Interviewer: An exposed phenylalanine sits on a strand of our target, an Imm33-like domain-containing protein from Corynebacterium, with acidic loops nearby.

The target sequence is: MDKAAEICKKYGSAFDYPKPGTRIAIALKTLGKIPTYGLREFPMTDDPNEITWFLFCGANTGEDDFFDVMCIEHIAETLPEVMPYLGLECGFRFVIDHEGYEDVYFEAPGIS

The starting nanobody is: QVQLQESGGGVVGPGGSLRLACAFSGRTGSLSAVAWFRQTPGEERDFVAAIALFGGSTSYGDFVEGRFTITRDNAKNTVNLQMNFLKPEDTADYYCAAKSPFSSSAEYDYWGQGTQVTVSS

Predicted structure:
């Protein structure tokens, strides 16, 4: 939590950490691959519980059932290294690895 | 990489029902949301309904007034729009759109060609 606030400050994000029980999309088949990616999408619905975090490792293959759904508590057990980045507000993306690589950026709508 | 095909449009009387389908194919495994929009000639495209493919969150345009239901059916590459109690003002071309988190962060990336819905007495 303290490191999550520091990361948000470092990269100019509002601090928006998911509440307990929040569900997150994660590509479980990619675990163990390098690097680790996180994408926080803007909501496409009015549901405040819409899944906005999408996590994967290595590469996006686009295959069927690429993403699974997991609550944030299980993310902490499964992919603990992402936890400090989950407070980044919608539109932010990150790339990290086990050797200290860190790339955090904001993906503005319609600009890329 | 992703193709969308709408079906189910047609002509019905006021108060009738239609079920639209949006079939998506290609590299669809990382699509995150699907929506329906509609457009009448000379007007801007109106938001009808959206469904998040993970978790099932939905939202609807104000004019829907509980008459339409967006669902993902048993074939997970199809999203349906059940339209009940149709009114003449629902006459429009209906478009399916899909969003991938891997491209733009806020815009629908893929669009279908549309299917015409006509409600006439």
């Amino acid at each position: 939590m303290d490191k999550a606030a520091e990361i948000c400050k470092k990269y100019g994000s509002a601090f928006d950490y998911p509440k307990p029980g929040t569900r997150i999309a994660i590509a479980l088949k990619t675990l163990g691959k390098i690097p680790t990616y996180g994408l926080r999408e803007f909501p496409m619905t009015d549901d405040p519980n819409e899944i906005t975090w999408f996590l994967f490792c290595g590469a996006n293959t686009g295959e069927d059932d690429f993403f699974d759904v997991m609550c944030i508590e299980h993310i902490a057990e499964t992919l603990p290294e992402v936890m400090p980045y989950l407070g980044l507000e919608c539109g932010f993306r990150f790339v990290i690895d086990h050797e200290g690589y860190e790339d955090v950026y904001f993906e503005a709508p319609g600009i890329s | 990489q992703v193709q969308l095909q709408e079906s189910g449009g047609g002509v019905v009387g006021p108060g009738g029902s239609l079920r639209l389908a949006c079939a998506f194919s290609g590299r669809t495994g990382s699509l995150s949301a699907v929506a329906w929009f509609r457009q009448t000639p000379g007007e801007e495209r109106d938001f009808v309904a959206a469904i998040a493919l993970f978790g099932g969150s939905t939202s609807y345009g104000d004019f829907v007034e509980g008459r339409f239901t967006i669902t993902r059916d048993n074939a997970k590459n199809t999203v349906n729009l059940q339209m009940n109690f149709l009114k003449p003002e629902d006459t429009a071309d209906y478009y399916c759109a899909a969003k991938s988190p891997f491209s733009s962060s806020a815009e629908y990336d893929y669009w279908g060609q549309g299917t015409q819905v006509t409600v006439s007495s």

What are we working from?

Designer: Every structure and outcome here is computed, with each effect judged from a modelled interface rather than measured. That phenylalanine is target F54, and all three binder CDR loops reach it. Numbering runs sequentially along each chain, without an antibody scheme, and residues are the binder's unless I say target.

Interviewer: How would T28L+S59I change engagement with the target?

Designer: It greatly weakens predicted engagement. In the parent, our best design so far, CDR1's T28 grazes target G62 and D64, while CDR2's S59 rests against target T45 and D46. The variant has no reliable pose. Greasy side chains may suit these acidic loops poorly.

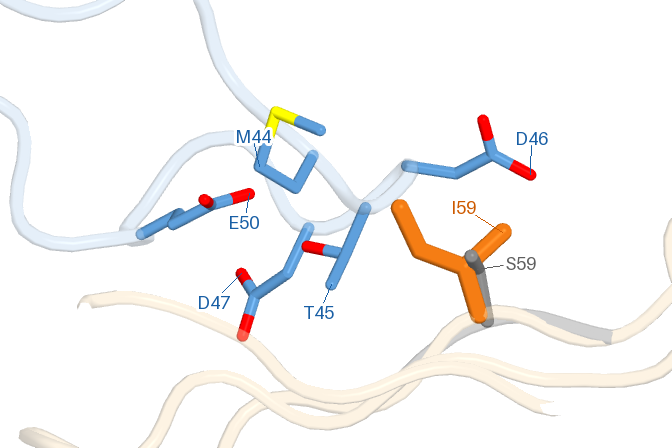
S59I laid onto the parent's pose near target T45 and D46, with the old side chain gray, the new orange and target residues blue. Throughout, dashed lines are the polar contacts of just the one model drawn; the discussion ignores those that don't recur across predictions.

Interviewer: Does F54I+Y108R push affinity up or down?

Designer: Up, by prediction, so this becomes the parent. In CDR2, I54 keeps target F54 and F67 but leaves target V69. In CDR3, R108 gives up the tyrosine's contact with target M44 and finds no steady partner. Positive charge may suit this acidic target, but the pose shifts, and neither edit can take sole credit.

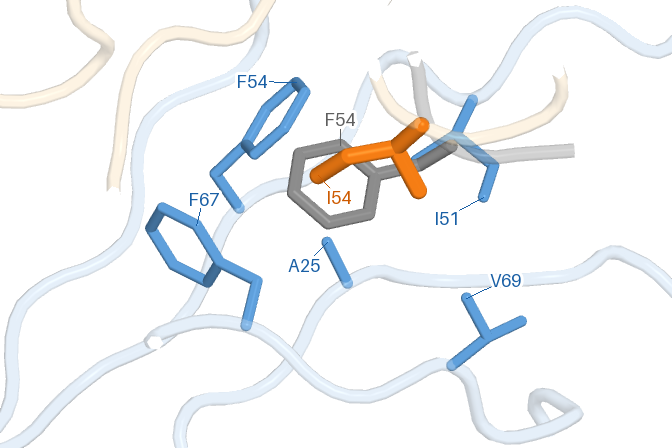
F54I near target F54, F67 and V69.

Interviewer: I only have budget for variants that improve binding. Does S32E+P101W qualify?

Designer: It doesn't; predicted binding falls sharply. CDR1's S32 and CDR3's P101 both lie against target F54, and the proline also meets target F67. No dependable pose remains, perhaps because a charge and a bulky ring fit badly together there.

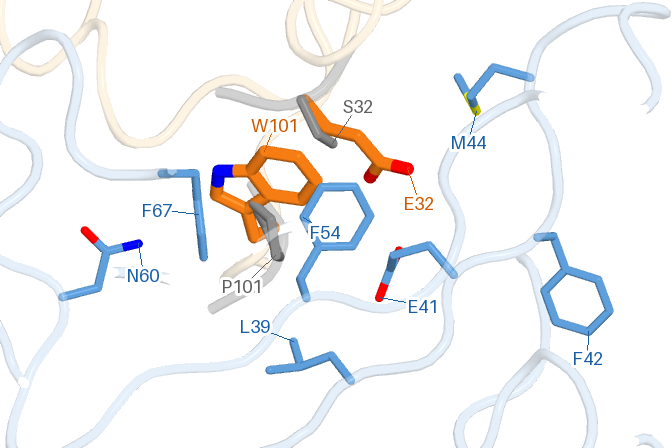
P101W and S32E near target E41, F54 and F67.

Interviewer: With P101V+S104A, does the binder become less sticky?

Designer: No, it's predicted to be about equally sticky, so the parent stays. Valine keeps proline's aromatic partners and adds target E41, while CDR3 position 104 has no steady contact either way. Elsewhere, gains at S57 and D109 may offset losses at S30.

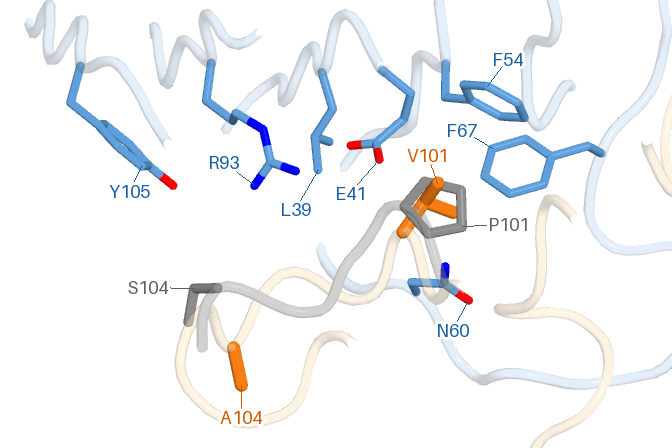
P101V and S104A, with target E41, F54 and F67.

Interviewer: If S32M+S59Y went in, would the complex be more or less stable?

Designer: Much less stable in the prediction, with no convincing pose. The parent's S32 touches target F54, and S59 hydrogen-bonds to the backbone of target M44. Both serines may occupy spaces too tight for large replacements.

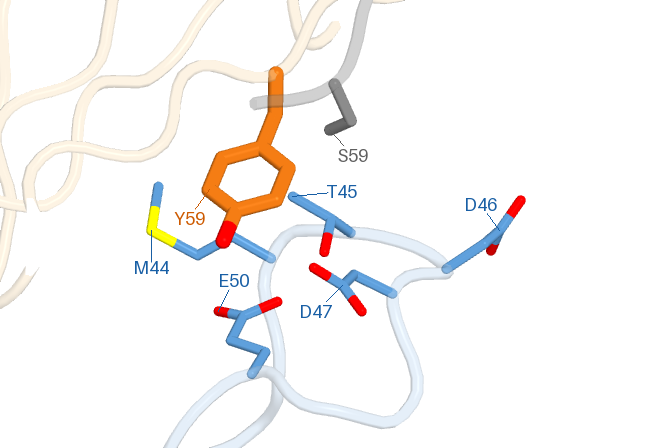
S59Y near target M44, T45 and D46.

Interviewer: What does R27N+A35K do to engagement?

Designer: It strengthens modelled engagement and becomes the parent. Within CDR1, N27 only brushes target G62, where arginine sat more closely. Alanine 35 hardly reaches target M44, whereas lysine lies against it and hydrogen-bonds to the backbone of target S112. That reach plausibly helps, though the pose also shifts and T28 gains a hydrogen bond to target D64.

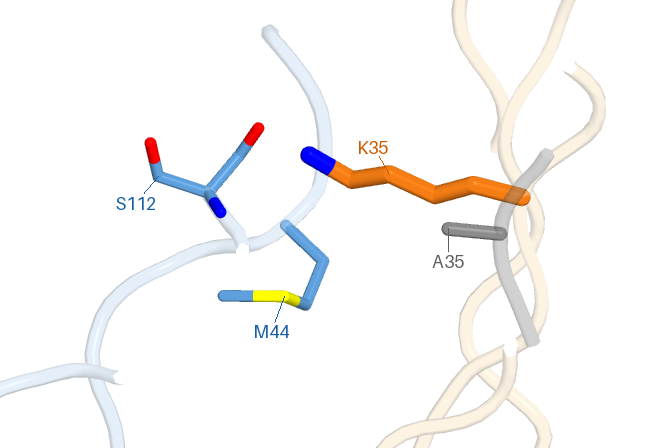
A35K near target M44 and S112.

Interviewer: Which way does K35A+R108Y move affinity?

Designer: Down, as computed. Alanine loses lysine's hold on target M44 and S112. In this parent, R108 forms a salt bridge with target E107, which tyrosine trades for contact with target M44. This double reversal suggests that at least one of the basic residues matters.

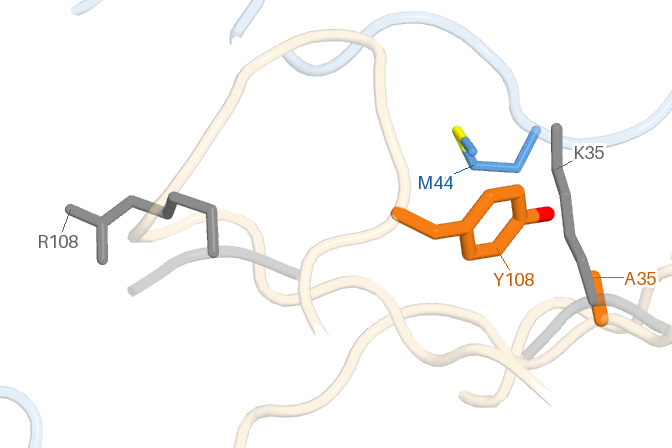
R108Y and K35A near target M44, with the parent laid onto the new pose.

Interviewer: Does I54Y+F102L earn a place in my budget?

Designer: No, expected binding drops steeply. CDR3's F102 nestles among target L39, F54 and F67, while leucine reaches only target N60. Y54 also exchanges target F54 for target V69. Both edits loosen coverage of the hydrophobic patch, a likely cause.

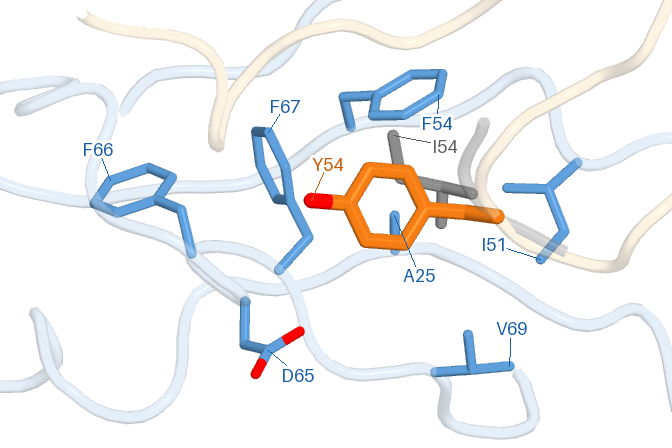
I54Y near target F54, F67 and V69.

Interviewer: Is the binder less sticky with A52L+D109S?

Designer: Yes, far less by prediction, and its placement becomes uncertain. In the parent, CDR2's A52 sits against target E50, and CDR3's D109 contacts target G110 and I111, hydrogen-bonding to the latter's backbone. Leucine may crowd its site, or serine may lose that hold.

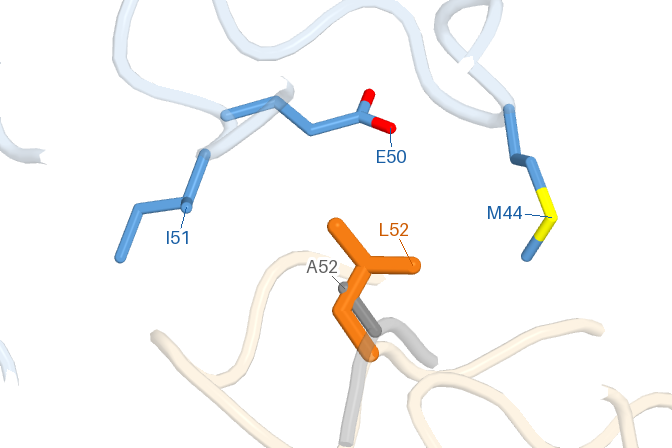
A52L near target M44, E50 and I51.

Interviewer: Would G29L+F102W make the complex more or less stable?

Designer: Much less stable, as modelled. In CDR1, L29 still touches target G62 but lacks glycine's backbone hydrogen bond to it. W102 keeps phenylalanine's partners and adds target N60, while R108 loses its salt bridge. Glycine's flexibility may matter, or the larger ring may disturb the fit.

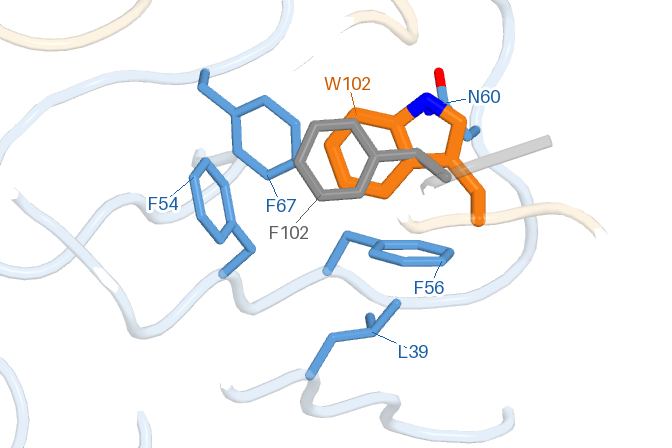
F102W near target L39, F54, N60 and F67.

Interviewer: How does N27T+P101L affect engagement?

Designer: Predicted engagement is essentially unchanged, and the parent stays. Position 27 remains peripheral. Proline here contacts target E41; leucine adds target F54 and F67, plus a hydrogen bond from its backbone to target R93. Those extra contacts bring no evident benefit.

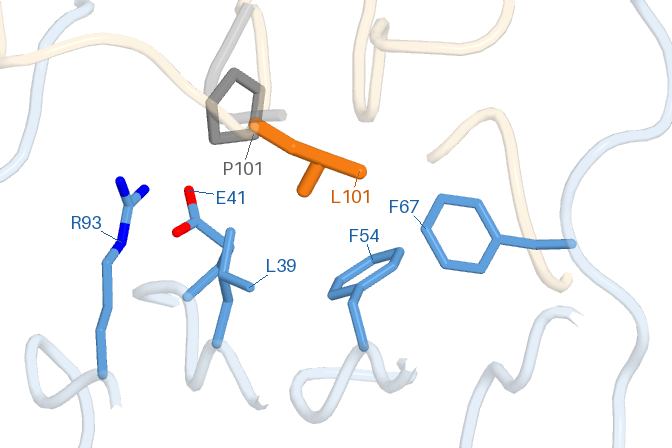
P101L near target E41, F54, F67 and R93.

Interviewer: Is affinity higher or lower with I54L+F102Y?

Designer: Lower, in the prediction. L54 retains target F54 and F67, but Y102 loses both and merely skims target L39, N60 and R93 in a shifted pose. I suspect its hydroxyl is awkward to bury on that patch, though the edits aren't separated.

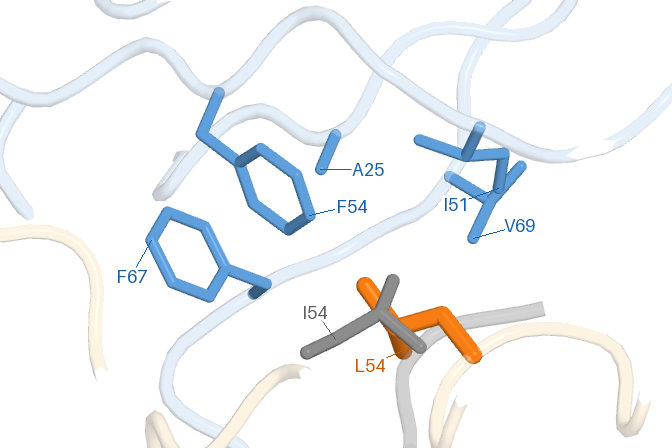
I54L near target F54 and F67.

Interviewer: Does A33V+K99R qualify as an improvement?

Designer: It does; predicted binding rises, making this the parent. CDR1's V33 keeps alanine's contact with target M44. In CDR3, R99 leaves target M44, retains target I111 and forms a salt bridge with target E41, despite the like charge of target R93 nearby. K35 also gains a hydrogen bond to the backbone of target I111. Charge pairing and a snugger fit could both contribute.

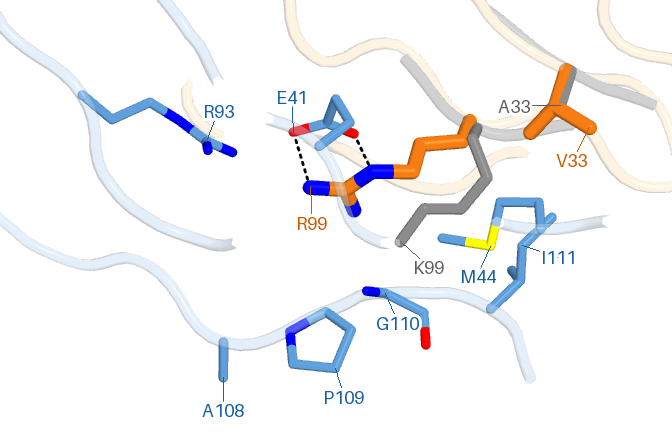
K99R and A33V near target E41, M44, R93 and I111.

Interviewer: Does G55T+R108F cost any stickiness?

Designer: Yes, a great deal, as computed. In CDR2, threonine presses on target I51, which glycine only brushes. F108 forfeits the salt bridge to target E107 and scarcely reaches target I111. Either the lost charge or a crowded CDR2 could be responsible.

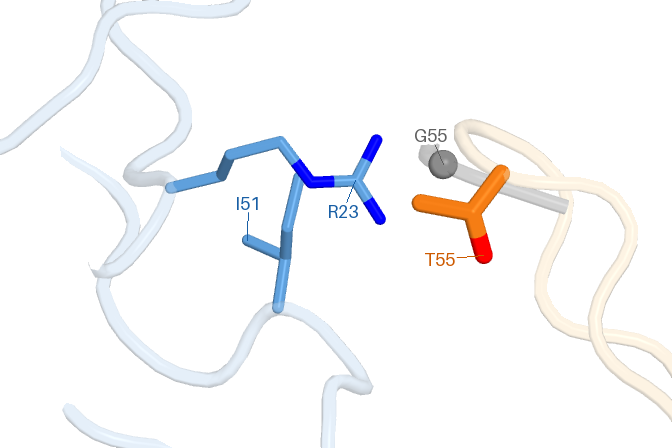
G55T near target R23 and I51.

Interviewer: How stable would the complex be with K35I+D109G?

Designer: About equally stable by prediction, so the parent stands. I35 covers target M44 and I111 without lysine's hydrogen bond, while G109 largely lets go of target G110 and I111. Lysine's hydrocarbon stem may therefore matter more than its charge, although new contacts from F37 and F47 could be compensating.

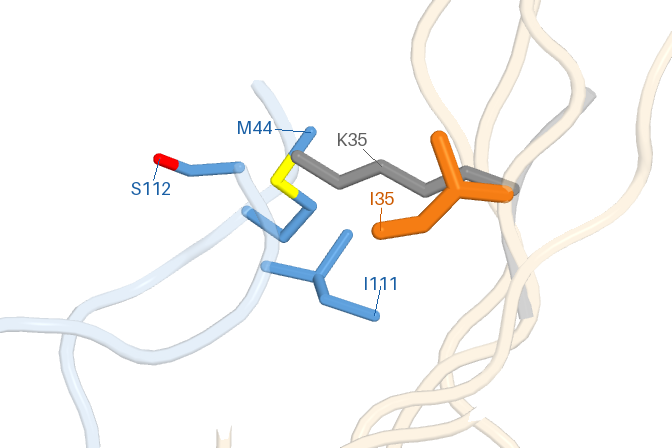
K35I near target M44, I111 and S112.

Interviewer: How would V33W+A97W alter engagement?

Designer: It weakens modelled engagement. W33 keeps target M44 and adds target E41, F54 and a hydrogen bond to target E50. At the base of CDR3, W97 reaches target M44, whereas alanine grazes target I111. But K35 loses target I111 and T28 loses target D64, so the rings may displace useful interactions.

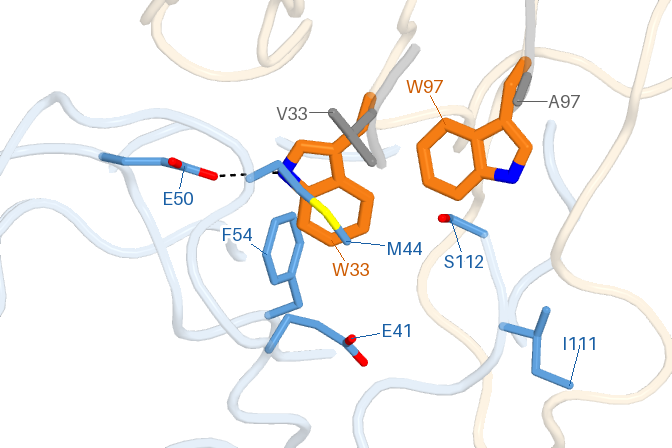
V33W and A97W near target E41, M44, E50 and I111.

Interviewer: Does I54V+A98V send affinity up or down?

Designer: Far down, in the prediction. V54 still meets target F54 and F67, and CDR3 position 98 only skims target I111 either way. The contacts don't explain this drop.

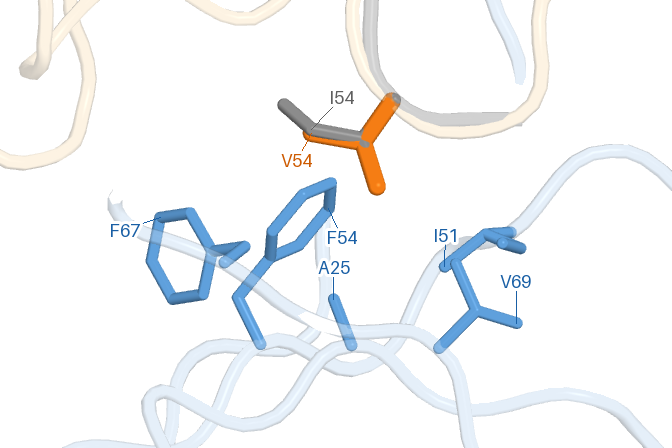
I54V near target F54, F67 and V69.

Interviewer: Would N27R+D109K make my budget?

Designer: It wouldn't; expected binding is much weaker. R27 turns a glancing contact into hydrogen bonds with the backbone of target N60 and T61. However, K109 moves from target G110 and I111 to target S112, and both K35 and R99 lose target I111. Another positive charge near these basic residues may unsettle their grip on the target's tail.

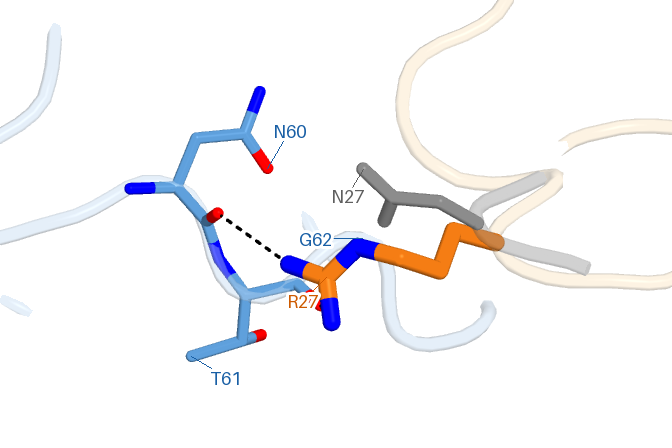
N27R near target N60, T61 and G62.

Interviewer: Which design comes out best overall?

Designer: The one carrying R27N+A33V+A35K+F54I+K99R+Y108R. Its predicted binding is far better than the start's, and its interface is confidently modelled.

Its sequence is: QVQLQESGGGVVGPGGSLRLACAFSGNTGSLSVVKWFRQTPGEERDFVAAIALIGGSTSYGDFVEGRFTITRDNAKNTVNLQMNFLKPEDTADYYCAARSPFSSSAERDYWGQGTQVTVSS

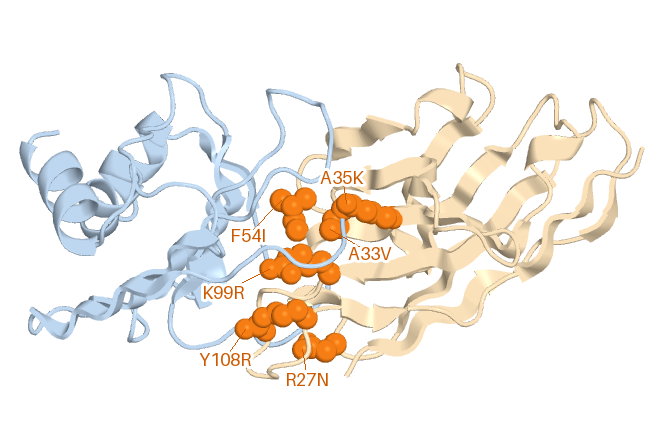
The whole final complex, with the target pale blue, the binder pale orange and side chains that differ from the start as orange spheres.

Interviewer: So what does this target want from a binder?

Designer: The edits come in pairs, so preferences at single positions are inferences. The predictions favor covering target F54 and F67 with isoleucine at 54 and phenylalanine at 102. Around target M44 and I111, they favor a compact hydrophobic residue at 33 and more reach than alanine at 35, from lysine or perhaps isoleucine. Arginines at 99 and 108 pair with target E41 and E107.

At the rim, small residues fit: T28, G29 and S57 hydrogen-bond to target D64, G62 and D47 respectively, S59 lies against target T45 and D46, and D109 meets the target's tail. Position 101 tolerates valine or leucine.

The predictions argue against replacing F102, putting lysine at 109, or adding bulk at 28, 29, 32, 52, 55 and 59. Every variant that introduces a tryptophan also fares worse, even when the ring makes new contacts.